# Side-chain replacements in a minibinder against a Caulobacter copper-binding protein

The target is a copper-binding protein from an unclassified Caulobacter, possibly a single domain of it.

Target sequence: MRAPLPFAALAAFLALSPPAVSAQAQGGEWSSAQTIEIQLSNYKFEPNTITMRRGQPYRLHLVSTGDHSFSSPKFFAAAQIAPQDAAMVTGGKIEVDKGAPRDVLLIPQQVGTYEFHCTHFMHAPMGMSGHITVQ

Starting binder sequence: QRRRRRELIQEIKRIGMVQMMALFKRMKRLERAPNNSPNNRRVAELLEKQMDAFEKMPEILERIAEEEDRREQQQQ

Modelled complex:
């Protein structure tokens, strides 16, 4: 005697959670983003050396004790930036005001080493810079 | 007169750049000293406040020049 329930349940399972549907729900590009926190202060970034993997999602979390910026035009041009955050990156730069943290979701698309710096008067000459290595 | 005022502002900016770098180097030497006392840290904080003032000075001077330019135009 055969039980027909396994066949109907298998069909429902395949319709509801095919590998493609499960992969979309589990592999959402932004839901797995790793947070990288950078603290901005006079006159430095901490950390000032960052490693990322190409194709991995990141949340860049910028926190500042003064009025600074995070400028890296070549890095942002070589990354997929989440549409909801694109307006925050103007001219390859994020302004980070005192007490106003900024978040940018992105996926690096190109292997390389990218410089970043603060664009405020004299901050970069005083050493307010760093680099991102995408590997 | 307007040109002379602008030239003075540029000279003040150049002086500010030199002073900010000198203050920064002194601040870094105080922070790196082997016996980094609370007094040295307090002096470094004061030097940082001086550098912040020099940073903001160009913005203030440009705003003043813009206000004076507007006033001169309205008097014509």
């Amino acid at each position: 005697m055969r039980a027909p329930l396994p066949f109907a349940a298998l069909a429902a399972f395949l319709a509801l959670s095919p590998p493609a549907v499960s992969a979309q729900a589990q592999g959402g590009e932004w839901s797995s983003a790793q947070t990288i926190e950078i603290q901005l202060s006079n006159y430095k970034f901490e950390p000032n050396t960052i490693t990322m993997r190409r194709g991995q999602p990141y949340r860049l979390h910028l926190v500042s004790t003064g009025d600074h910026s995070f400028s890296s035009p070549k890095f942002f041009a070589a990354a997929q930036i989440a549409p909801q955050d694109a307006a925050m990156v103007t001219g390859g730069k994020i302004e980070v005001d005192k007490g106003a943290p900024r978040d940018v979701l992105l996926i690096p698309q190109q292997v390389g080493t990218y410089e970043f710096h603060c664009t405020h008067f004299m901050h970069a000459p005083m050493g307010m810079s760093g680099h991102i290595t995408v590997q | 007169q307007r040109r002379r005022r602008r030239e003075l502002i540029q000279e003040i900016k150049r002086i500010g750049m030199v002073q900010m770098m000198a203050l920064f180097k002194r601040m870094k030497r105080l922070e790196r000293a082997p016996n980094n006392s609370p007094n040295n840290r307090r002096v470094a904080e004061l030097l940082e406040k001086q550098m912040d003032a020099f940073e903001k000075m160009p913005e203030i001077l440009e705003r003043i020049a813009e206000e004076e330019d507007r006033r001169e135009q309205q008097q014509q």

All structures and binding outcomes here are computed, not measured.

## M17I and M51P

What happens with isoleucine at binder position 17, in helix 1, and proline at 51, in helix 2?

Prediction: The complex is greatly destabilized. In the starting design, M17 lies against target F121 and M122, and M51 against target Y43, but the mutant has no reliable placement. Proline may disrupt the helix, though its effect cannot be separated from isoleucine's. The start remains the working design.

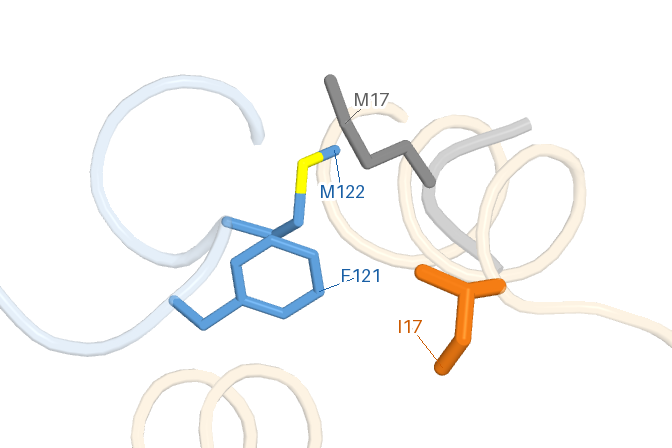
M17I overlaid on the earlier pose near target F121 and M122, with the old side chain gray, the new one orange and target residues blue. Throughout, dashed lines are the polar contacts of just the one model drawn; only those that persist from model to model count as bonds in the text.

## M51A and E55R

How does helix 2 fare with alanine at 51 and arginine at 55?

Prediction: This mutant is a far poorer predicted binder, and its position on the target is uncertain. Alanine removes most of the side chain that meets target Y43, while arginine reverses the charge of a residue that hydrogen-bonds to target H123. Either could be responsible, and neither is kept.

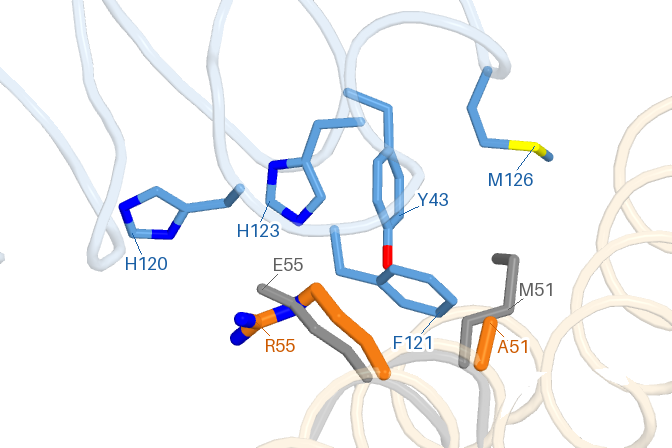
E55R and M51A with target Y43, H120, F121, H123 and M126.

## M17A

What does shortening position 17 to alanine do?

Prediction: It stabilizes the complex. A17 still touches target M122 but no longer reaches F121, and binder E48 loses its hydrogen bond to target N42. These losses do not explain the gain, although a small, helix-favoring residue may fit more comfortably here. This mutant becomes the working design.

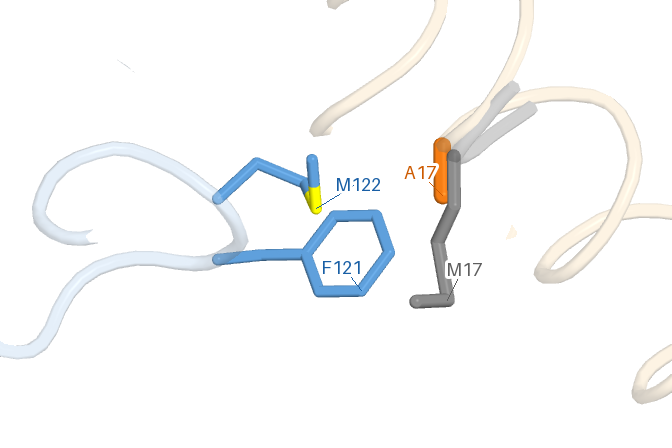
M17A beside target F121 and M122.

## A17L and E55V

What follows from hydrophobic replacements at both 17 and 55?

Prediction: The pair is severely damaging, leaving no dependable model of the complex. Leucine adds bulk where A17 meets target M122, and valine cannot make E55's hydrogen bond to target H123. Crowding and lost polar bonding are both plausible causes. The working design stays.

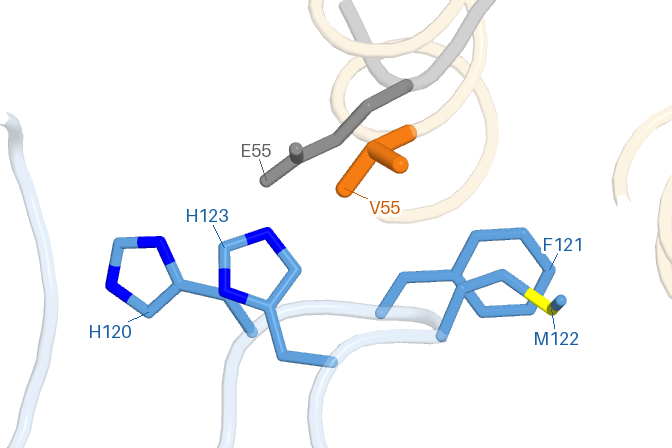
E55V with target H120, F121, M122 and H123.

## K13L and E48Q

How does the binder respond to trading a charge for a neutral side chain in each helix?

Prediction: The mutant is a better predicted binder. K13 only grazes target F121, whereas L13 rests against it, a natural pairing of aliphatic and aromatic groups. E48 hardly reaches target N42 and Y43, but Q48, whose amide can both donate and accept, hydrogen-bonds to them.

Elsewhere, binder E55 gives up its contact with F121 and bonds to target H120, while binder P58 settles against F121. Both replacements enter the working design, with their separate contributions unknown.

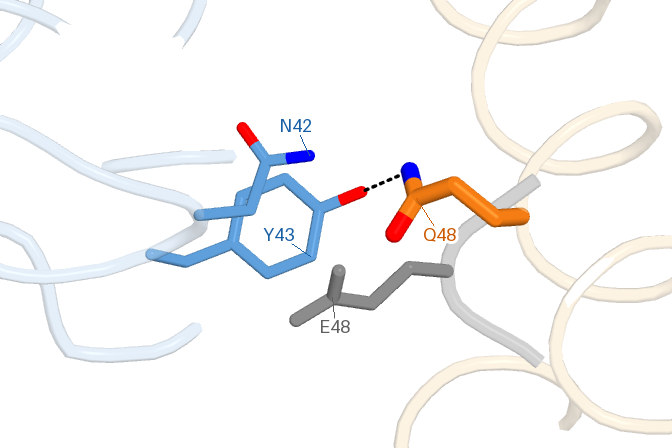
E48Q beside target N42 and Y43.

## E55T

Can threonine stand in for glutamate at 55?

Prediction: The replacement destabilizes the complex. T55 touches target Y43 and H123 but lacks E55's hydrogen bonds to H120 and H123, probably because its short, neutral side chain is a poor substitute for a carboxylate.

Binder D52 gains a bond to Y43, and binder F54 meets target F121 and M122. However, binder F24 and Q48 lose their interactions with Y43, as does M20 with F121. E55 is retained.

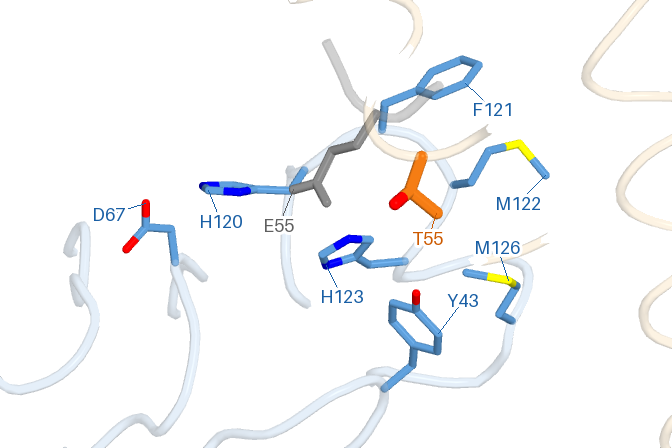
E55T with target Y43, D67, H120, F121, M122, H123 and M126.

## F24V

What is the effect of valine at position 24 in helix 1?

Prediction: It is highly damaging. The F24 ring lies against target Y43 and M126, and with valine the binder has no well-defined placement. A broad aromatic face probably suits these tyrosine and methionine partners better than a small branched group does. F24 stays.

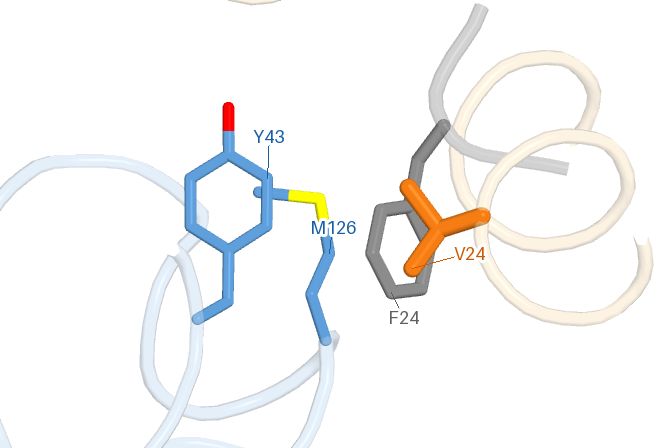
F24V beside target Y43 and M126.

## E55D and E68I

What happens in helix 2 with aspartate at 55 and isoleucine at 68?

Prediction: The pair is tolerated, with little net change. D55 keeps the hydrogen bond to target H123 but not to H120, suggesting that a shorter carboxylate can do the main job. Binder A17 gains contact with target F121, and binder K56 forms a salt bridge with target D67. Neither residue at 68 makes lasting target contact. The working design is unchanged.

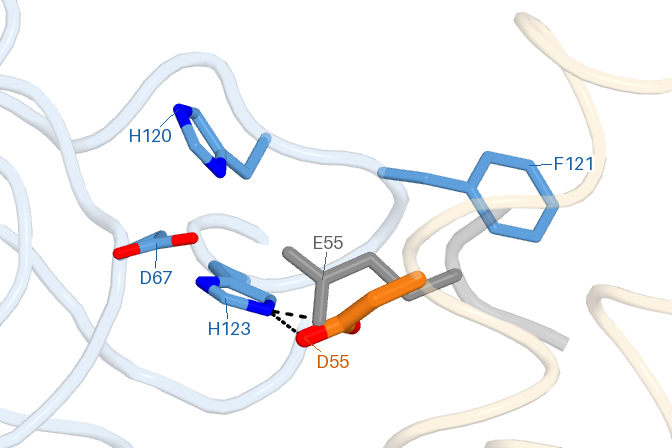
E55D with target D67, H120, F121 and H123.

## E55S and P58W

How do serine at 55 and tryptophan at 58 affect helix 2?

Prediction: They sharply destabilize the complex, and no trustworthy binding arrangement emerges. Serine removes the carboxylate that engages target H120 and H123, while tryptophan may be too bulky where P58 meets target F121. Both are dropped.

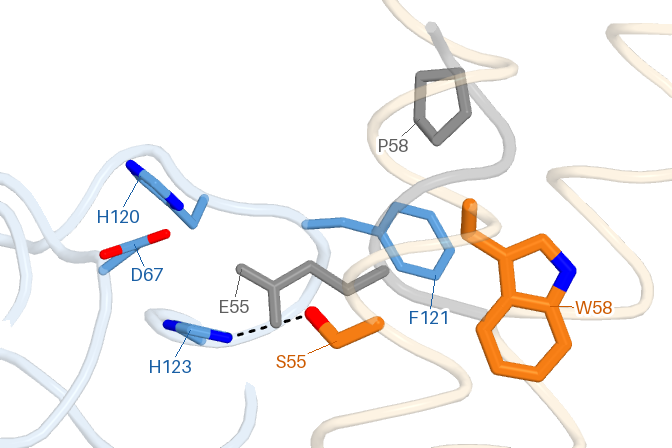
E55S and P58W with target D67, H120, F121 and H123.

## A17S and P58R

What do polar replacements at 17 and 58 bring?

Prediction: The result is a much poorer predicted binder. S17 still touches target M122 and R58 still touches target F121, so the contacts do not account for the decline. Polar groups may be costly against these nonpolar partners. A17 and P58 remain.

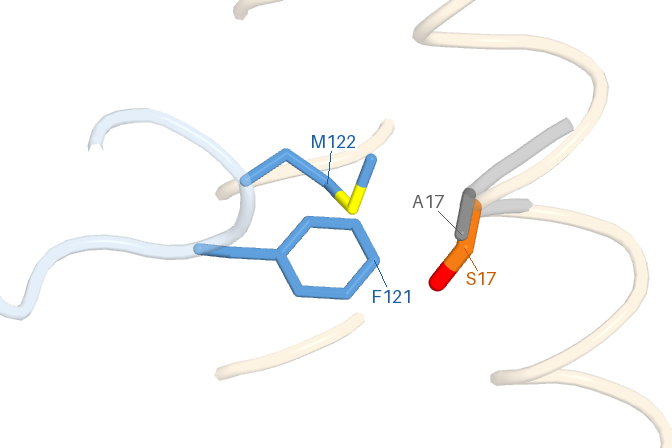
A17S beside target F121 and M122.

## A17Q and E55T

How does glutamine at 17 combine with threonine at 55?

Prediction: The combination is very damaging. The binder shifts: Q17 stays against target M122, but T55 leaves H120 and H123 for Y43, and binder M20 loses target F121, M122 and M126. New contacts from binder D52 to Y43 and binder F54 to F121 apparently fail to compensate. Since E55T alone costs less, glutamine probably adds to the harm. Neither is adopted.

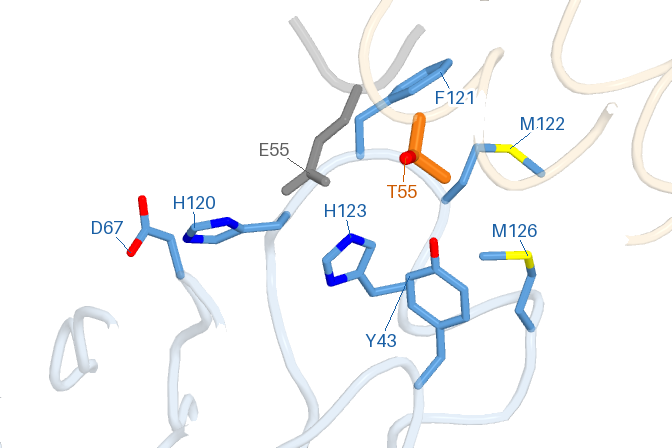
E55T with target Y43, D67, H120, F121, M122, H123 and M126.

## M20L and E55N

What comes of leucine at 20, in helix 1, together with asparagine at 55?

Prediction: The complex is strongly destabilized, and its geometry is uncertain. Flexible M20 spans target F121, M122 and M126, which branched leucine may struggle to match. Asparagine also removes the negative charge facing target H120 and H123. The two effects cannot be untangled, and the working design stands.

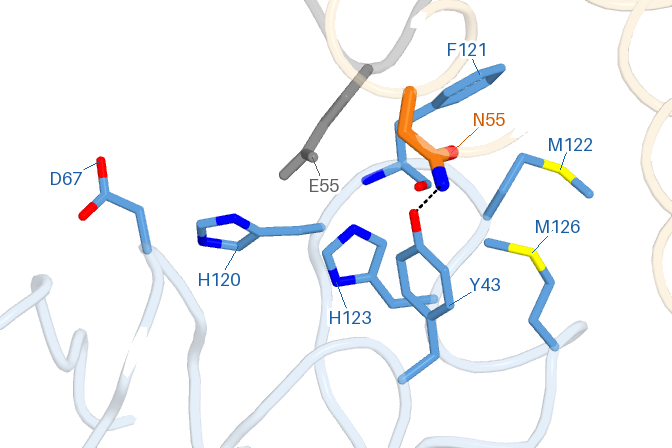
E55N with target Y43, D67, H120, F121, M122, H123 and M126.

## F24Y and M51G

How does the binder fare with tyrosine at 24 and glycine at 51?

Prediction: This mutant is a far weaker predicted binder, with no settled position on the target. F24 and M51 both lie against target Y43 and M126. Tyrosine brings a hydroxyl to that patch, while glycine removes a side chain and may loosen helix 2. Neither is carried forward.

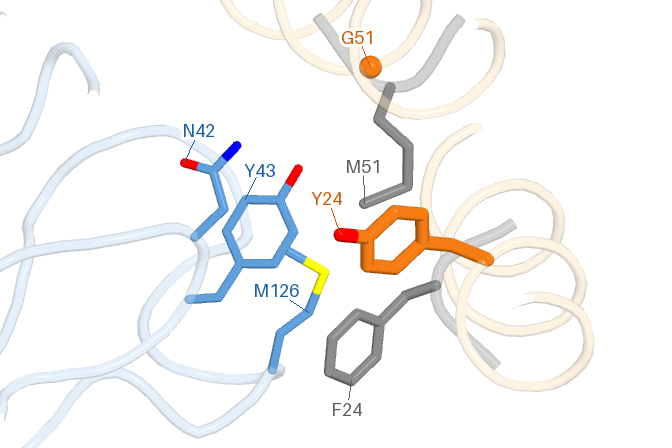
F24Y and M51G overlaid on the earlier pose near target N42, Y43 and M126.

## F24L and E55D

What happens when leucine at 24 accompanies aspartate at 55?

Prediction: The pair is seriously damaging. L24 still meets target Y43 and M126, and D55 still bonds to H123, though not to H120. Because E55D is tolerated alongside E68I, the missing aromatic ring is the likelier cause, in line with F24V. Both replacements are discarded.

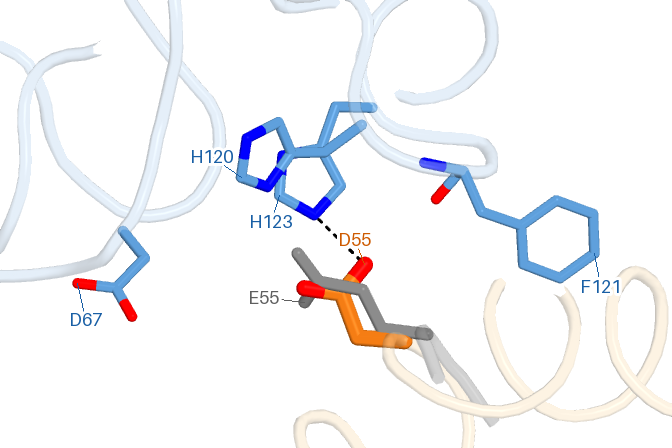
E55D with target D67, H120, F121 and H123.

## G16L and M51L

What does leucine do at both 16, in helix 1, and 51, in helix 2?

Prediction: The pair is advantageous. G16 scarcely touches target F121, whereas L16 lies against the ring. L51 keeps target Y43 but loses M126; binder M20 also loses M126, and E55 loses its bond to target H120. Better coverage of F121 and a steadier helix without glycine could explain the gain, but neither replacement is tested alone. Both join the working design.

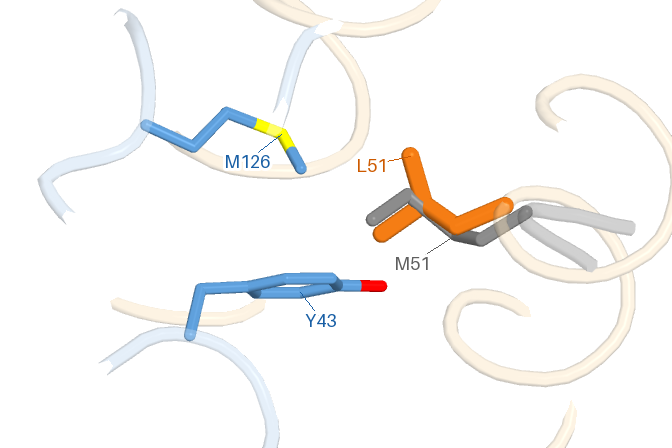
M51L beside target Y43 and M126.

## E59D

Does shortening the acidic side chain at 59, in helix 2, matter?

Prediction: It is essentially neutral. Neither glutamate nor aspartate makes a persistent target contact here, and the charge is preserved. The working design keeps E59.

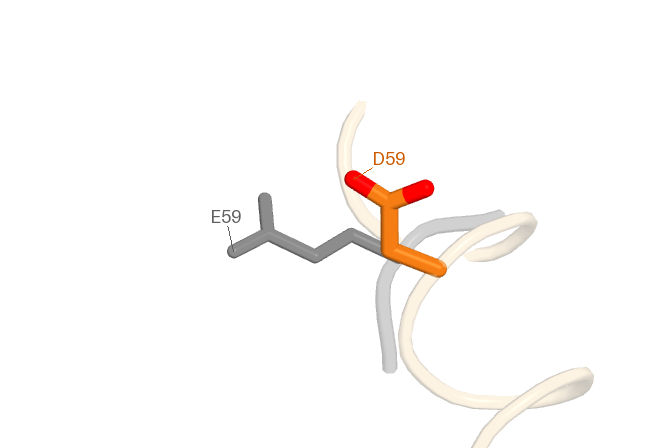
E59D, with no target residue near enough to be drawn.

## E55T with L16 and L51 in place

How does threonine at 55 behave in this background?

Prediction: It again destabilizes the complex. T55 touches target H123 without hydrogen-bonding to it, and binder M21 loses target M126. Binder D52 gains bonds to target N42 and Y43, but these seem not to make up for the loss. E55 stays.

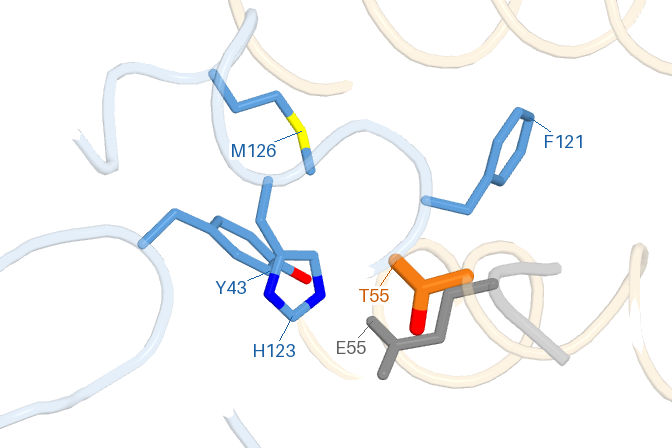
E55T with target Y43, F121, H123 and M126.

## The resulting design

The best design overall carries K13L, G16L, M17A, E48Q and M51L. It is a far better predicted binder than the start, and its interface is modeled with confidence.

Final binder sequence: QRRRRRELIQEILRILAVQMMALFKRMKRLERAPNNSPNNRRVAELLQKQLDAFEKMPEILERIAEEEDRREQQQQ

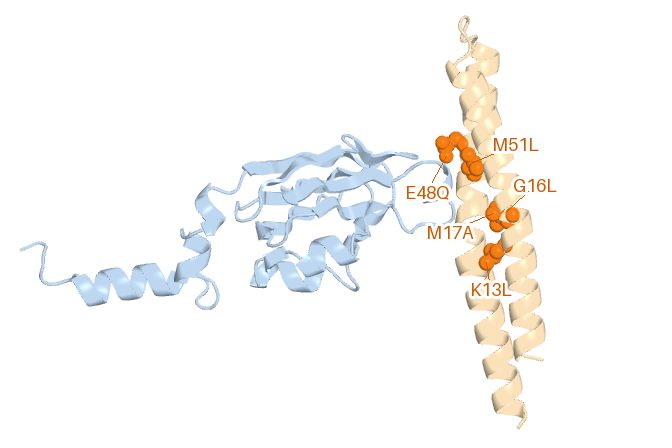
The whole final complex, with the target pale blue, the binder pale orange and side chains that differ from the start as orange spheres.

## What this target wants from a binder

The predictions favor nonpolar coverage of target F121, M122, P125 and M126. Binder L13, L16, M20 and P58 surround F121, while A17, M20 and M21 meet M122, and M21 extends to P125 and M126. Alanine is preferable to methionine at 17. Phenylalanine is favored at 24, against target Y43 and M126, with a sizable hydrophobic residue such as leucine at 51, against Y43.

The favored polar groups are glutamine at 48, hydrogen-bonding to target Y43, and a carboxylate at 55, hydrogen-bonding to target H123. Glutamate serves there and aspartate appears tolerable, while the bond to H120 seems dispensable.

The predictions argue most directly against valine at 24 and threonine at 55. With less certainty, because these replacements come in pairs, they also disfavor losing the ring at 24 to leucine, other nonacidic residues at 55, bulky or polar residues at 17, tryptophan or arginine at 58, and proline, glycine or alanine at 51.